# Mutating a minibinder against an Actinomadura nucleotidyl transferase domain protein

The starting design was a 70-residue, four-helix minibinder that rested mainly by its first two helices on the target, a polymerase nucleotidyl transferase domain-containing protein from Actinomadura pelletieri, or possibly one domain of it. Nothing was measured: all structures and outcomes here were computed predictions.

Target sequence: MRCPKVTGPIKRSVTVLPQGVSKAQFAEARGILRAEAGHYGGDIAVQGSRAKYTGPNSDIEIAIRVSAARFNQAIRERFGTPNPRSAKEDTMLHAMRVGRIQAGEAGLRRVRKQLERVFGLEADLSVVRIGGQFDQRP

Starting binder sequence: QDEDEEFIEEALTELYSESKLEYMEEFFEEDSEDGDVSMEEFLERLLRRVTSPRRRRLIRRLLRLYRRRQ

Structure prediction before any mutation:
């Protein structure tokens, strides 16, 4: 049996399931994401919640990780050419700077709500640029 | 470069960082034209929806900065 041994600080390469989420719920959520958000990509990260508290209303954070090229394409698809100095333009520019498109901006509002029903928890869903500010590994 | 720009960036990141995605989702819903307003008008509308005193202070400070830049 080959098992890599780490004698130094332990690296976590797999996100721990959020509190209150079963393997079955997570599998269902991944199925929904593949079916309804797979056009962005299949690289799904569940970020260990720094959620400020535990309880029936604890948030779960889910990110669809995409390349810079795919991210830029998503920006063009969702924002188009916003009116100068509009809130939409400001939001687009912010998303480009930080590397995160939130569910509503990405057209995933319905998907995010489906995830909430599956988990019984509030959920955040976003598209993040690999290497960006919000591509944080647990 | 500009200290005001750094504050705006940090403030927007903080404003959008929690489970307040609902406001953004409503704002950019497929049939919505809410995104066509200025940031000033958007922040004014957000003030009418947000109840957290901390977030209200943040929005008001943002609003002052955007008004000065207009």
């Amino acid at each position: 049996m080959r098992c890599p041994k780490v004698t130094g600080p332990i690296k976590r390469s797999v996100t721990v399931l959020p509190q209150g989420v079963s393997k079955a719920q997570f599998a269902e959520a991944r199925g929904i994401l593949r079916a309804e958000a797979g056009h962005y990509g299949g690289d799904i990260a569940v970020q260990g919640s720094r959620a400020k508290y535990t309880g029936p209303n604890s948030d779960i954070e889910i990110a669809i990780r995409v390349s810079a090229a795919r991210f830029n394409q998503a920006i063009r698809e969702r924002f188009g050419t916003p009116n100068p100095r509009s809130a939409k333009e400001d939001t687009m520019l912010h998303a480009m700077r930080v590397g995160r498109i939130q569910a509503g901006e990405a057209g995933l509002r319905r998907v995010r709500k489906q995830l909430e029903r599956v988990f019984g928890l509030e959920a955040d869903l976003s598209v993040v640029r690999i290497g960006g500010q919000f591509d944080q590994r647990p | 470069q500009d200290e005001d720009e750094e504050f705006i960036e940090e403030a927007l990141t903080e404003l959008y960082s929690e489970s307040k995605l609902e406001y953004m989702e409503e704002f950019f819903e497929e049939d919505s034209e809410d995104g066509d307003v200025s940031m000033e008008e958007f922040l004014e509308r957000l003030l009418r929806r947000v109840t957290s005193p901390r977030r209200r202070r943040l929005i008001r400070r943002l609003l002052r900065l955007y008004r000065r830049r207009q």

On binder helix 1, Glu9 formed a salt bridge with target Arg97, while Leu12 and Thr13 met target His94. On helix 2, Glu25 and Glu29 lay against target Arg109, and Phe28 sat among target Phe79, Lys88, Thr91 and Glu105. The following loop made backbone hydrogen bonds to target Ala87 and Lys88, while binder Met39, Phe42 and Tyr66 covered the patch around target Ala87 and Asp90.

Each trial mutated the best binder so far, called the parent.

## Trial 1

With glutamine in place of Tyr16 and aspartate in place of Glu22, the predicted association with the target improved. Tyr16 had only grazed the surface, whereas Gln16 hydrogen-bonded to target His94 and made a backbone hydrogen bond with target Gln102. Asp22 formed salt bridges with target Arg112 and Lys113, where Glu22 had held no lasting contact. Either mutation could explain the gain, and both were carried forward.

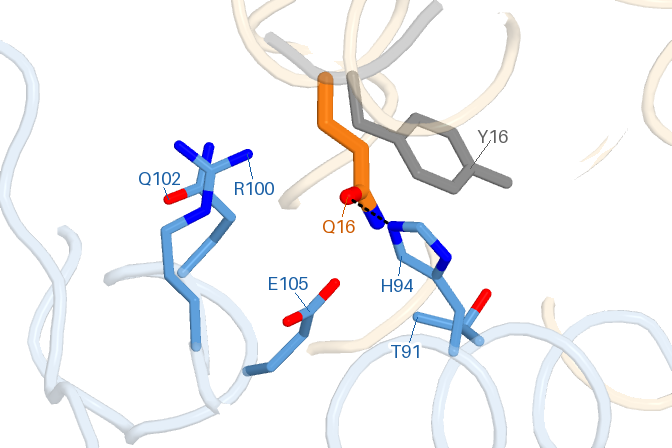
Glutamine in place of Tyr16 near target His94 and Gln102, with the old side chain gray, the new one orange and target residues blue. These views use one predicted model apiece and draw its polar contacts as dashes; the text counts only contacts that most of the models share.

## Trial 2

For asparagine in place of Gln16 and aspartate in place of Glu30, predicted binding weakened relative to the parent. Asn16 stayed against target Gln102 but lost the hydrogen bond to His94, probably because its side chain is one carbon shorter. Binder position 30 had no steady partner either way.

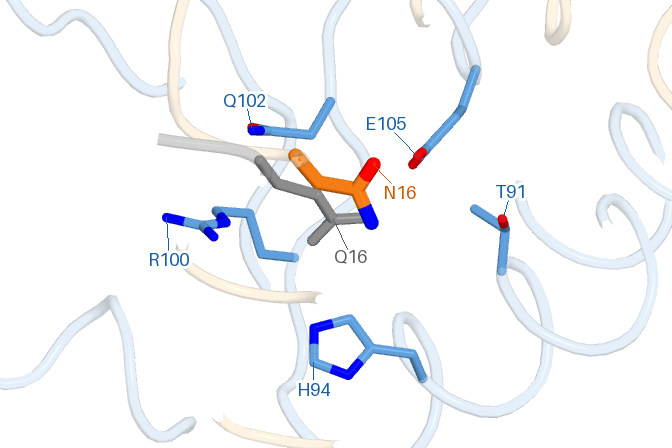
Asparagine in place of Gln16, near target His94 and Gln102.

## Trial 3

Following the introduction of serine in place of Thr13 and glutamine in place of Glu25, the modelled complex was far less stable. Thr13 had hydrogen-bonded to target His94 and touched Phe134, and Glu25 had paired with target Arg112. Losing a methyl group, a charge or both may have mattered, but the variant could not be placed reliably enough to tell.

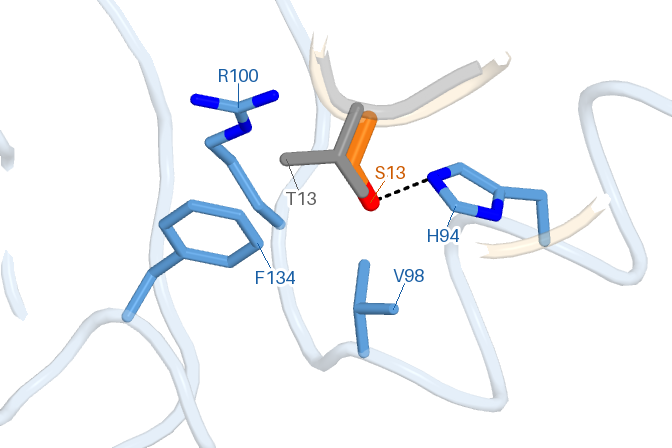
Serine in place of Thr13, with target His94 and Phe134.

## Trial 4

With arginine in place of Lys20 and alanine in place of Ser38, the computed association deteriorated. Arg20 gained salt bridges with target Asp59 and Glu122, and position 38 remained marginal. However, Arg20 also lay against the like-charged target Arg112, and binder Phe28 lost contact with target Lys88, which may have offset the new pairs.

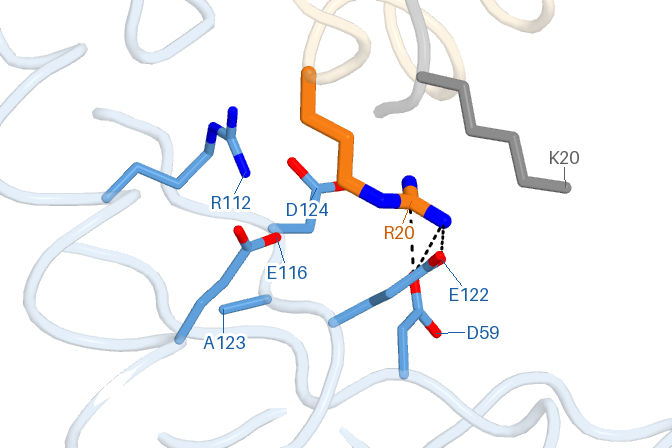
Arginine in place of Lys20 near target Asp59, Arg112 and Glu122, with the old binder laid onto the new pose.

## Trial 5

The mutations were serine in place of Asp2, glutamate in place of Gln16 and glutamate in place of Asp22, and the prediction was weaker binding than the parent's. Glu16 paired with target Arg100, but lost the His94 hydrogen bond and brought a negative charge close to target Glu105, suggesting that a neutral amide suited this spot better. Glu22 exchanged target Arg112 for Arg109, and position 2 stayed out of contact.

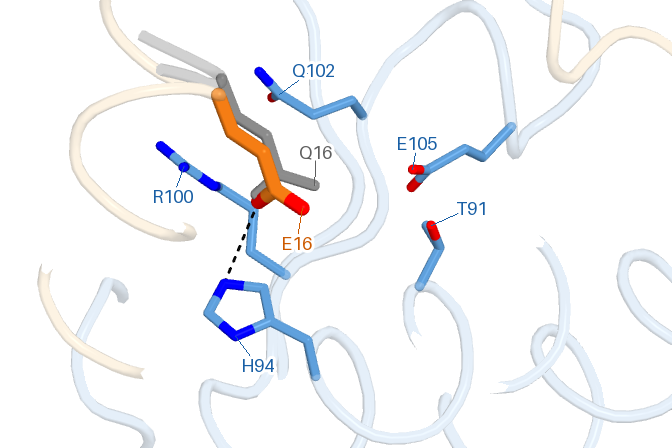
Glutamate in place of Gln16, among target His94, Arg100 and Glu105.

## Trial 6

After tyrosine was put in place of Phe28 and arginine in place of Glu30, the complex was predicted to be less stable. Tyr28 kept target Thr91 and Glu105 but lost Lys88. Arg30 found no steady partner, though reversing a charge near so basic a surface could also have been costly.

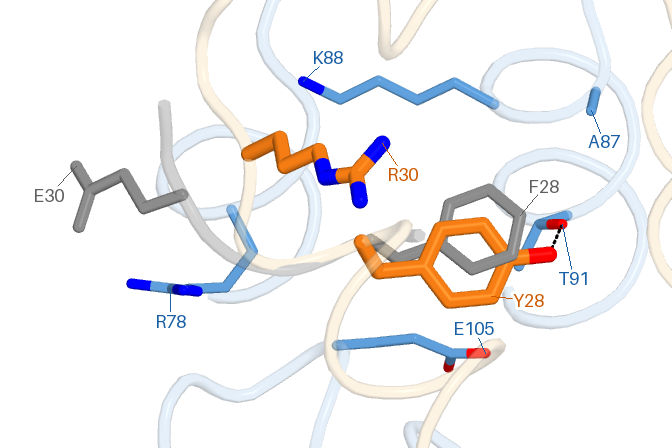
Tyrosine in place of Phe28 and arginine in place of Glu30, with target Arg78, Lys88, Thr91 and Glu105.

## Trial 7

With arginine in place of Glu26, tryptophan in place of Glu29 and serine in place of Met39, the predicted association deteriorated sharply. No dependable pose emerged. Both glutamates had been near target Arg109 and Met39 had covered target Ala87, so poorer charge matching and lost nonpolar packing were plausible causes.

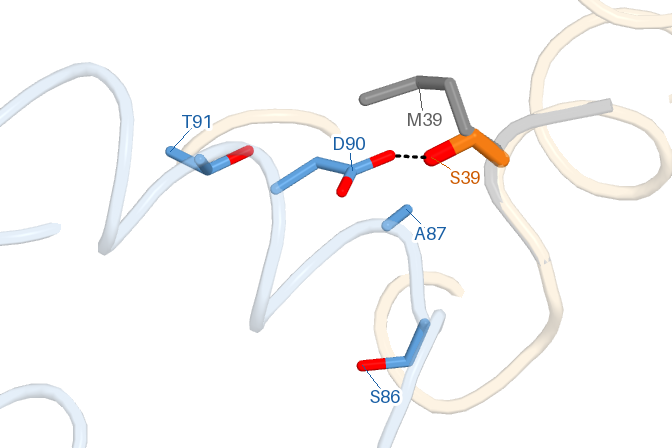
Serine in place of Met39, with target Ala87 and Asp90.

## Trial 8

For methionine in place of Phe28, glutamine in place of Glu30 and alanine in place of Ser38, computed binding fell below the parent's. Met28 retained target Thr91 but not Lys88 or Glu105. Gln30 gained hydrogen bonds with target Glu77, Arg78 and Lys88, and Ala38 stayed peripheral. Losing the broad aromatic face may have outweighed those bonds.

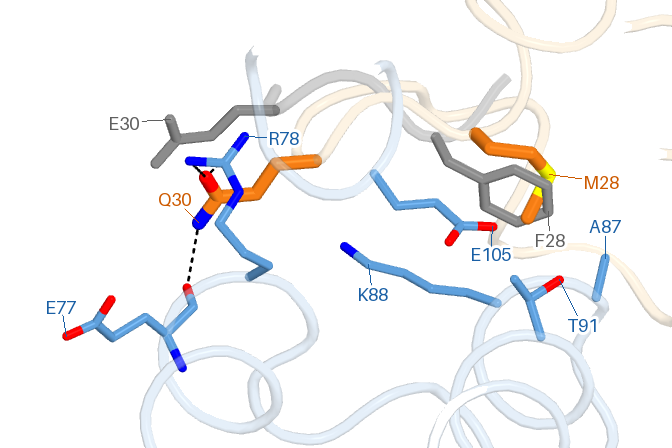
Methionine in place of Phe28 and glutamine in place of Glu30, near target Glu77, Arg78, Lys88 and Thr91.

## Trial 9

Following the introduction of aspartate in place of Glu9 and alanine in place of Val50, the modelled complex was more stable. Asp9 kept the bonds to target His94 and Arg97 and added packing against His94. Binder Glu5 also paired with target Arg97, although Glu25 lost its bridge to target Arg112. The shorter acid may have seated helix 1 more snugly, but an indirect effect of Ala50, outside the interface, was not excluded. Both mutations entered the parent.

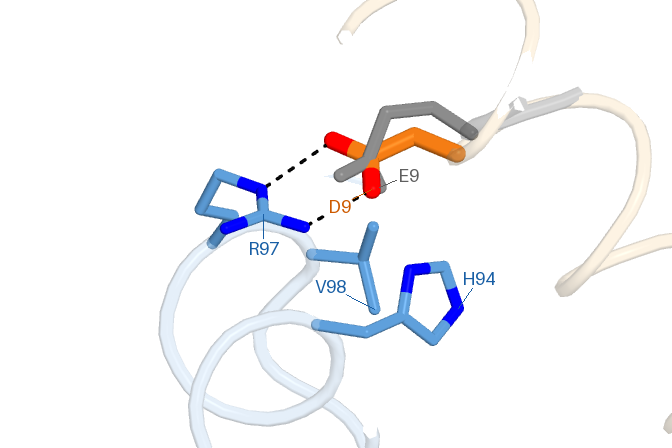
Aspartate in place of Glu9, beside target His94, Arg97 and Val98.

## Trial 10

With glutamine in place of Glu5 and threonine in place of Ser38, the predicted association improved. Gln5 still leaned on target Arg97 but gave up the salt bridge, and Thr38, like the serine, only brushed target Arg85 and Ala87. The contacts did not explain the gain. Both mutations were kept.

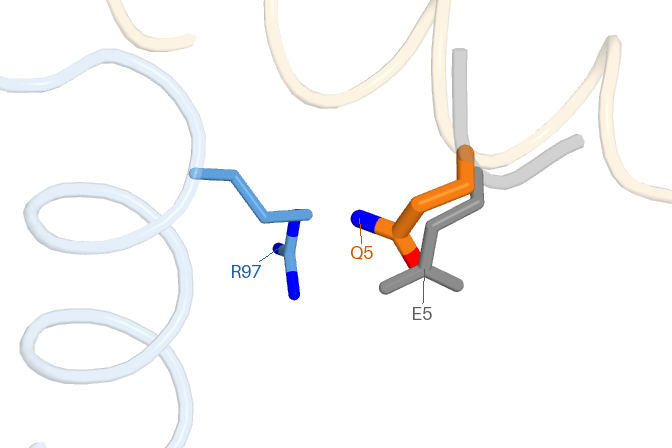
Glutamine in place of Glu5, beside target Arg97.

## Trial 11

The mutations were glutamate in place of Asp9 and tryptophan in place of Phe28, and predicted binding was much weaker than the parent's. Glu9 kept target Arg97 but lost His94, consistent with the shorter acid fitting better. Trp28 traded target Arg78 and Phe79 for Thr91, and binder Phe27 came away from target Ala87 and Lys88, perhaps displaced by the larger ring.

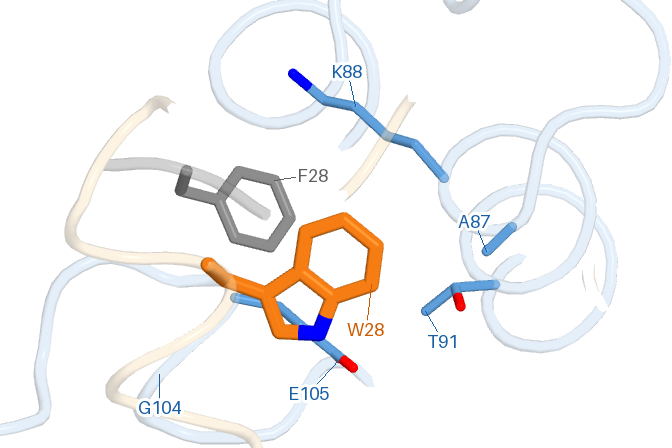
Tryptophan in place of Phe28 near target Lys88, Thr91 and Glu105, with the old binder laid onto the new pose.

## Trial 12

After valine was put in place of Asp9, phenylalanine in place of Glu25 and histidine in place of Phe42, the computed complex was far less stable. Its pose was too uncertain to interpret. The mutations removed acids beside target Arg97 and Arg109 and made the residue that had covered target Ala87 more polar, any of which could have hurt.

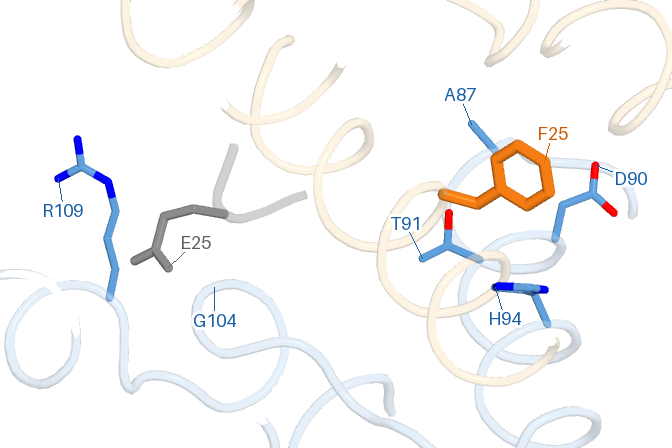
Phenylalanine in place of Glu25, with target Gly104 and Arg109, the variant laid onto the parent's pose.

## Trial 13

With phenylalanine in place of both Leu12 and Tyr66, the modelled association deteriorated. Phe12 still touched target His94, but binder Thr13 lost its hydrogen bond to that histidine, possibly through crowding. Phe66 settled against target Asp90, which the tyrosine had only skimmed in the parent.

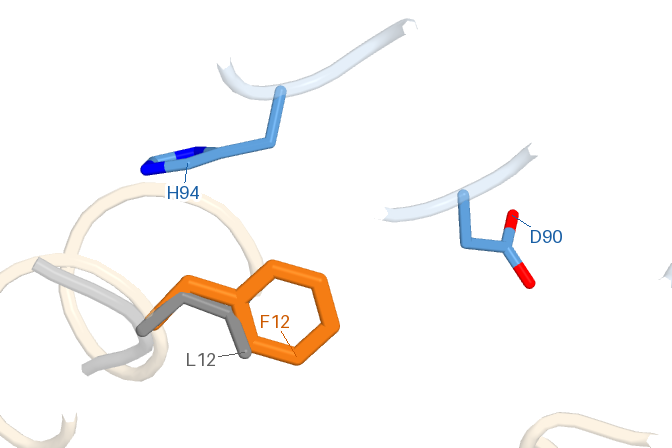
Phenylalanine in place of Leu12, near target Asp90 and His94.

## Trial 14

For aspartate in place of Ser17 and asparagine in place of Leu21, predicted binding was about unchanged, and the parent was retained. Asp17 gained a salt bridge with target Arg100, while position 21 had no steady contact before or after. Surface ion pairs often yield little, because both charges are already well served by water.

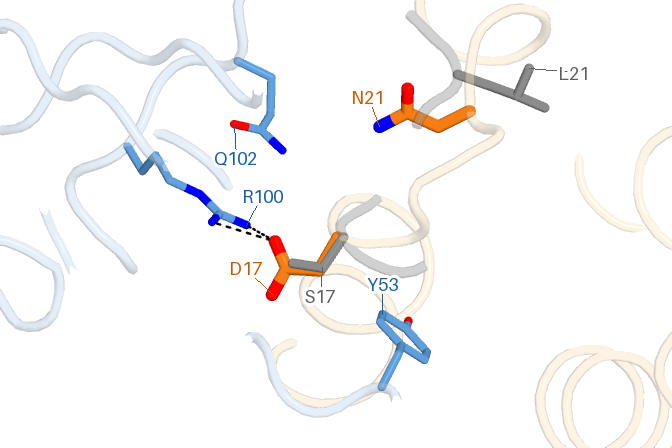
Aspartate in place of Ser17 and asparagine in place of Leu21, with target Tyr53, Arg100 and Gln102.

## Trial 15

Following the introduction of tyrosine in place of both Met24 and Phe28 and valine in place of Ser32, the complex was predicted to be more stable. Met24 had scarcely reached the target, but Tyr24 lay on target Gln102 and hydrogen-bonded to Glu105. Val32 added packing against target Ala87 and Lys88 as binder Phe27 left them, and binder Glu25 gained a hydrogen bond to target Gln102.

Tyr28 kept target Glu105 and gained Thr91, but lost Arg78, Phe79 and Lys88. Since it had also been part of the setback in trial 6, Tyr24 and Val32 were the likelier contributors, though neither was tested alone. All three were carried forward.

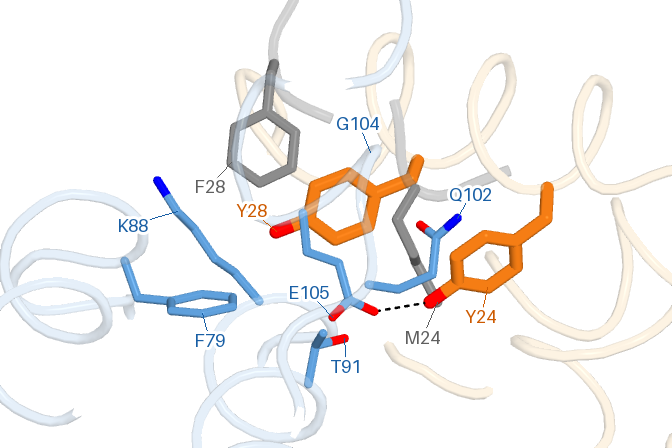
Tyrosine in place of Met24 and Phe28 near target Thr91, Gln102 and Glu105, with the old binder laid onto the new pose.

## Trial 16

With leucine in place of Asp4, asparagine in place of Leu21 and phenylalanine in place of Tyr66, the computed association deteriorated greatly. No trustworthy pose was found. Asn21 had been tolerated in trial 14, but in this parent Leu21 rested on target Arg112 and Asp124, so replacing it may have become costly. Changing Tyr66, against target Asp90, or the noncontacting Asp4 could also have contributed.

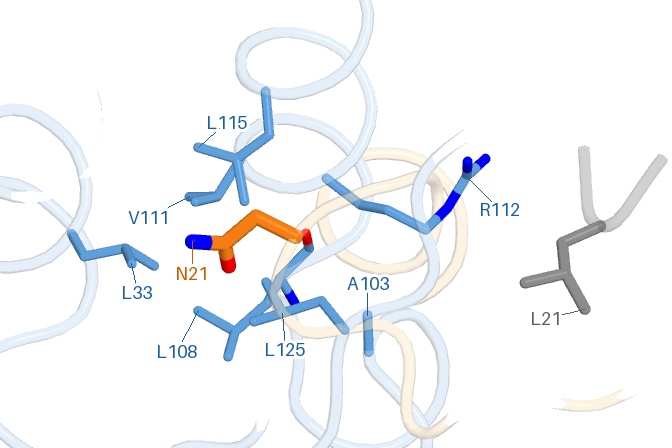
Asparagine in place of Leu21, with target Leu108, Arg112 and Leu125, the variant laid onto the parent's pose.

## Trial 17

The mutations were glutamine in place of Asp9 and tyrosine in place of Glu26, and the prediction was far weaker binding than the parent's. Gln9 preserved the hydrogen bond to target His94 but could not form the Arg97 salt bridge. Tyr26 made no lasting contact, where Glu26 had brushed target Arg109, and binder Gln16 and Glu25 lost hydrogen bonds. Removing acids near target arginines was a likely cause.

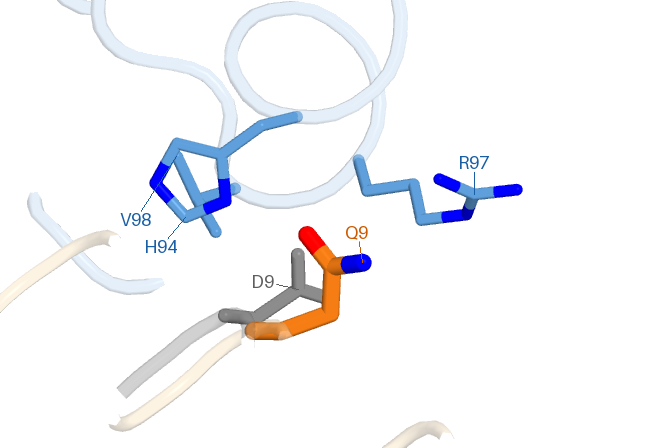
Glutamine in place of Asp9, beside target His94, Arg97 and Val98.

## Trial 18

After aspartate was put in place of Leu21 and tryptophan in place of Val32, the modelled complex was much less stable. Asp21 lost the leucine's contacts with target Arg112 and Asp124, and Trp32 exchanged target Ala87 for Phe79. The binder shifted, and its Gln16 and Tyr24 lost their hydrogen bonds to target Glu105. Lost packing at position 21 or added bulk at 32 may have driven the movement.

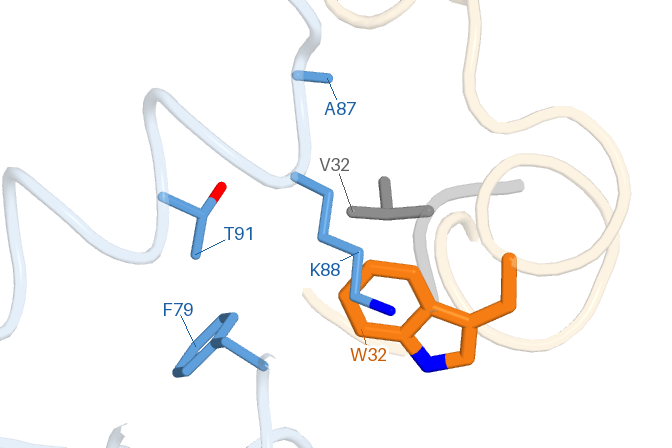
Tryptophan in place of Val32, near target Phe79, Ala87 and Lys88.

## The resulting design and the target's preferences

The best design came from trial 15. It was predicted to bind far better than the start, with a confidently modelled interface, and had acquired Gln5, Asp9, Gln16, Asp22, Tyr24, Tyr28, Val32, Thr38 and Ala50.

Final binder sequence: QDEDQEFIDEALTELQSESKLDYYEEFYEEDVEDGDVTMEEFLERLLRRATSPRRRRLIRRLLRLYRRRQ

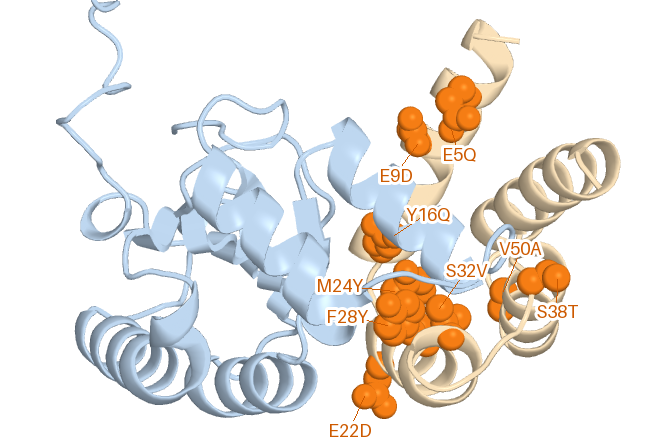
The final complex, with the target pale blue, the binder pale orange and side chains that differ from the start as orange spheres.

Because mutations always came in groups, preferences at single positions remained inferences. On binder helix 1, the predictions favored a short acid at 9 for target His94 and Arg97, leucine at 12 and threonine at 13 against that histidine, and a neutral glutamine at 16 near target Gln102 and Glu105.

On binder helix 2, they favored acids at 22, 25 and 29 facing the target's basic patch of Arg109, Arg112 and Lys113, with leucine at 21 alongside. Tyrosine at 24 and phenylalanine or tyrosine at 28 suited the surface around target Thr91, Gln102 and Glu105, while a compact valine at 32 and methionine at 39, on helix 3, covered target Ala87.

The predictions disfavored variants that removed the acids at binder positions 9 or 25, shortened or charged Gln16, enlarged Leu12, put tryptophan at 28 or 32, or made Leu21 polar once it had joined the interface. An extra salt bridge was no guarantee of better predicted binding, particularly when it came with a like charge nearby or the loss of an existing contact.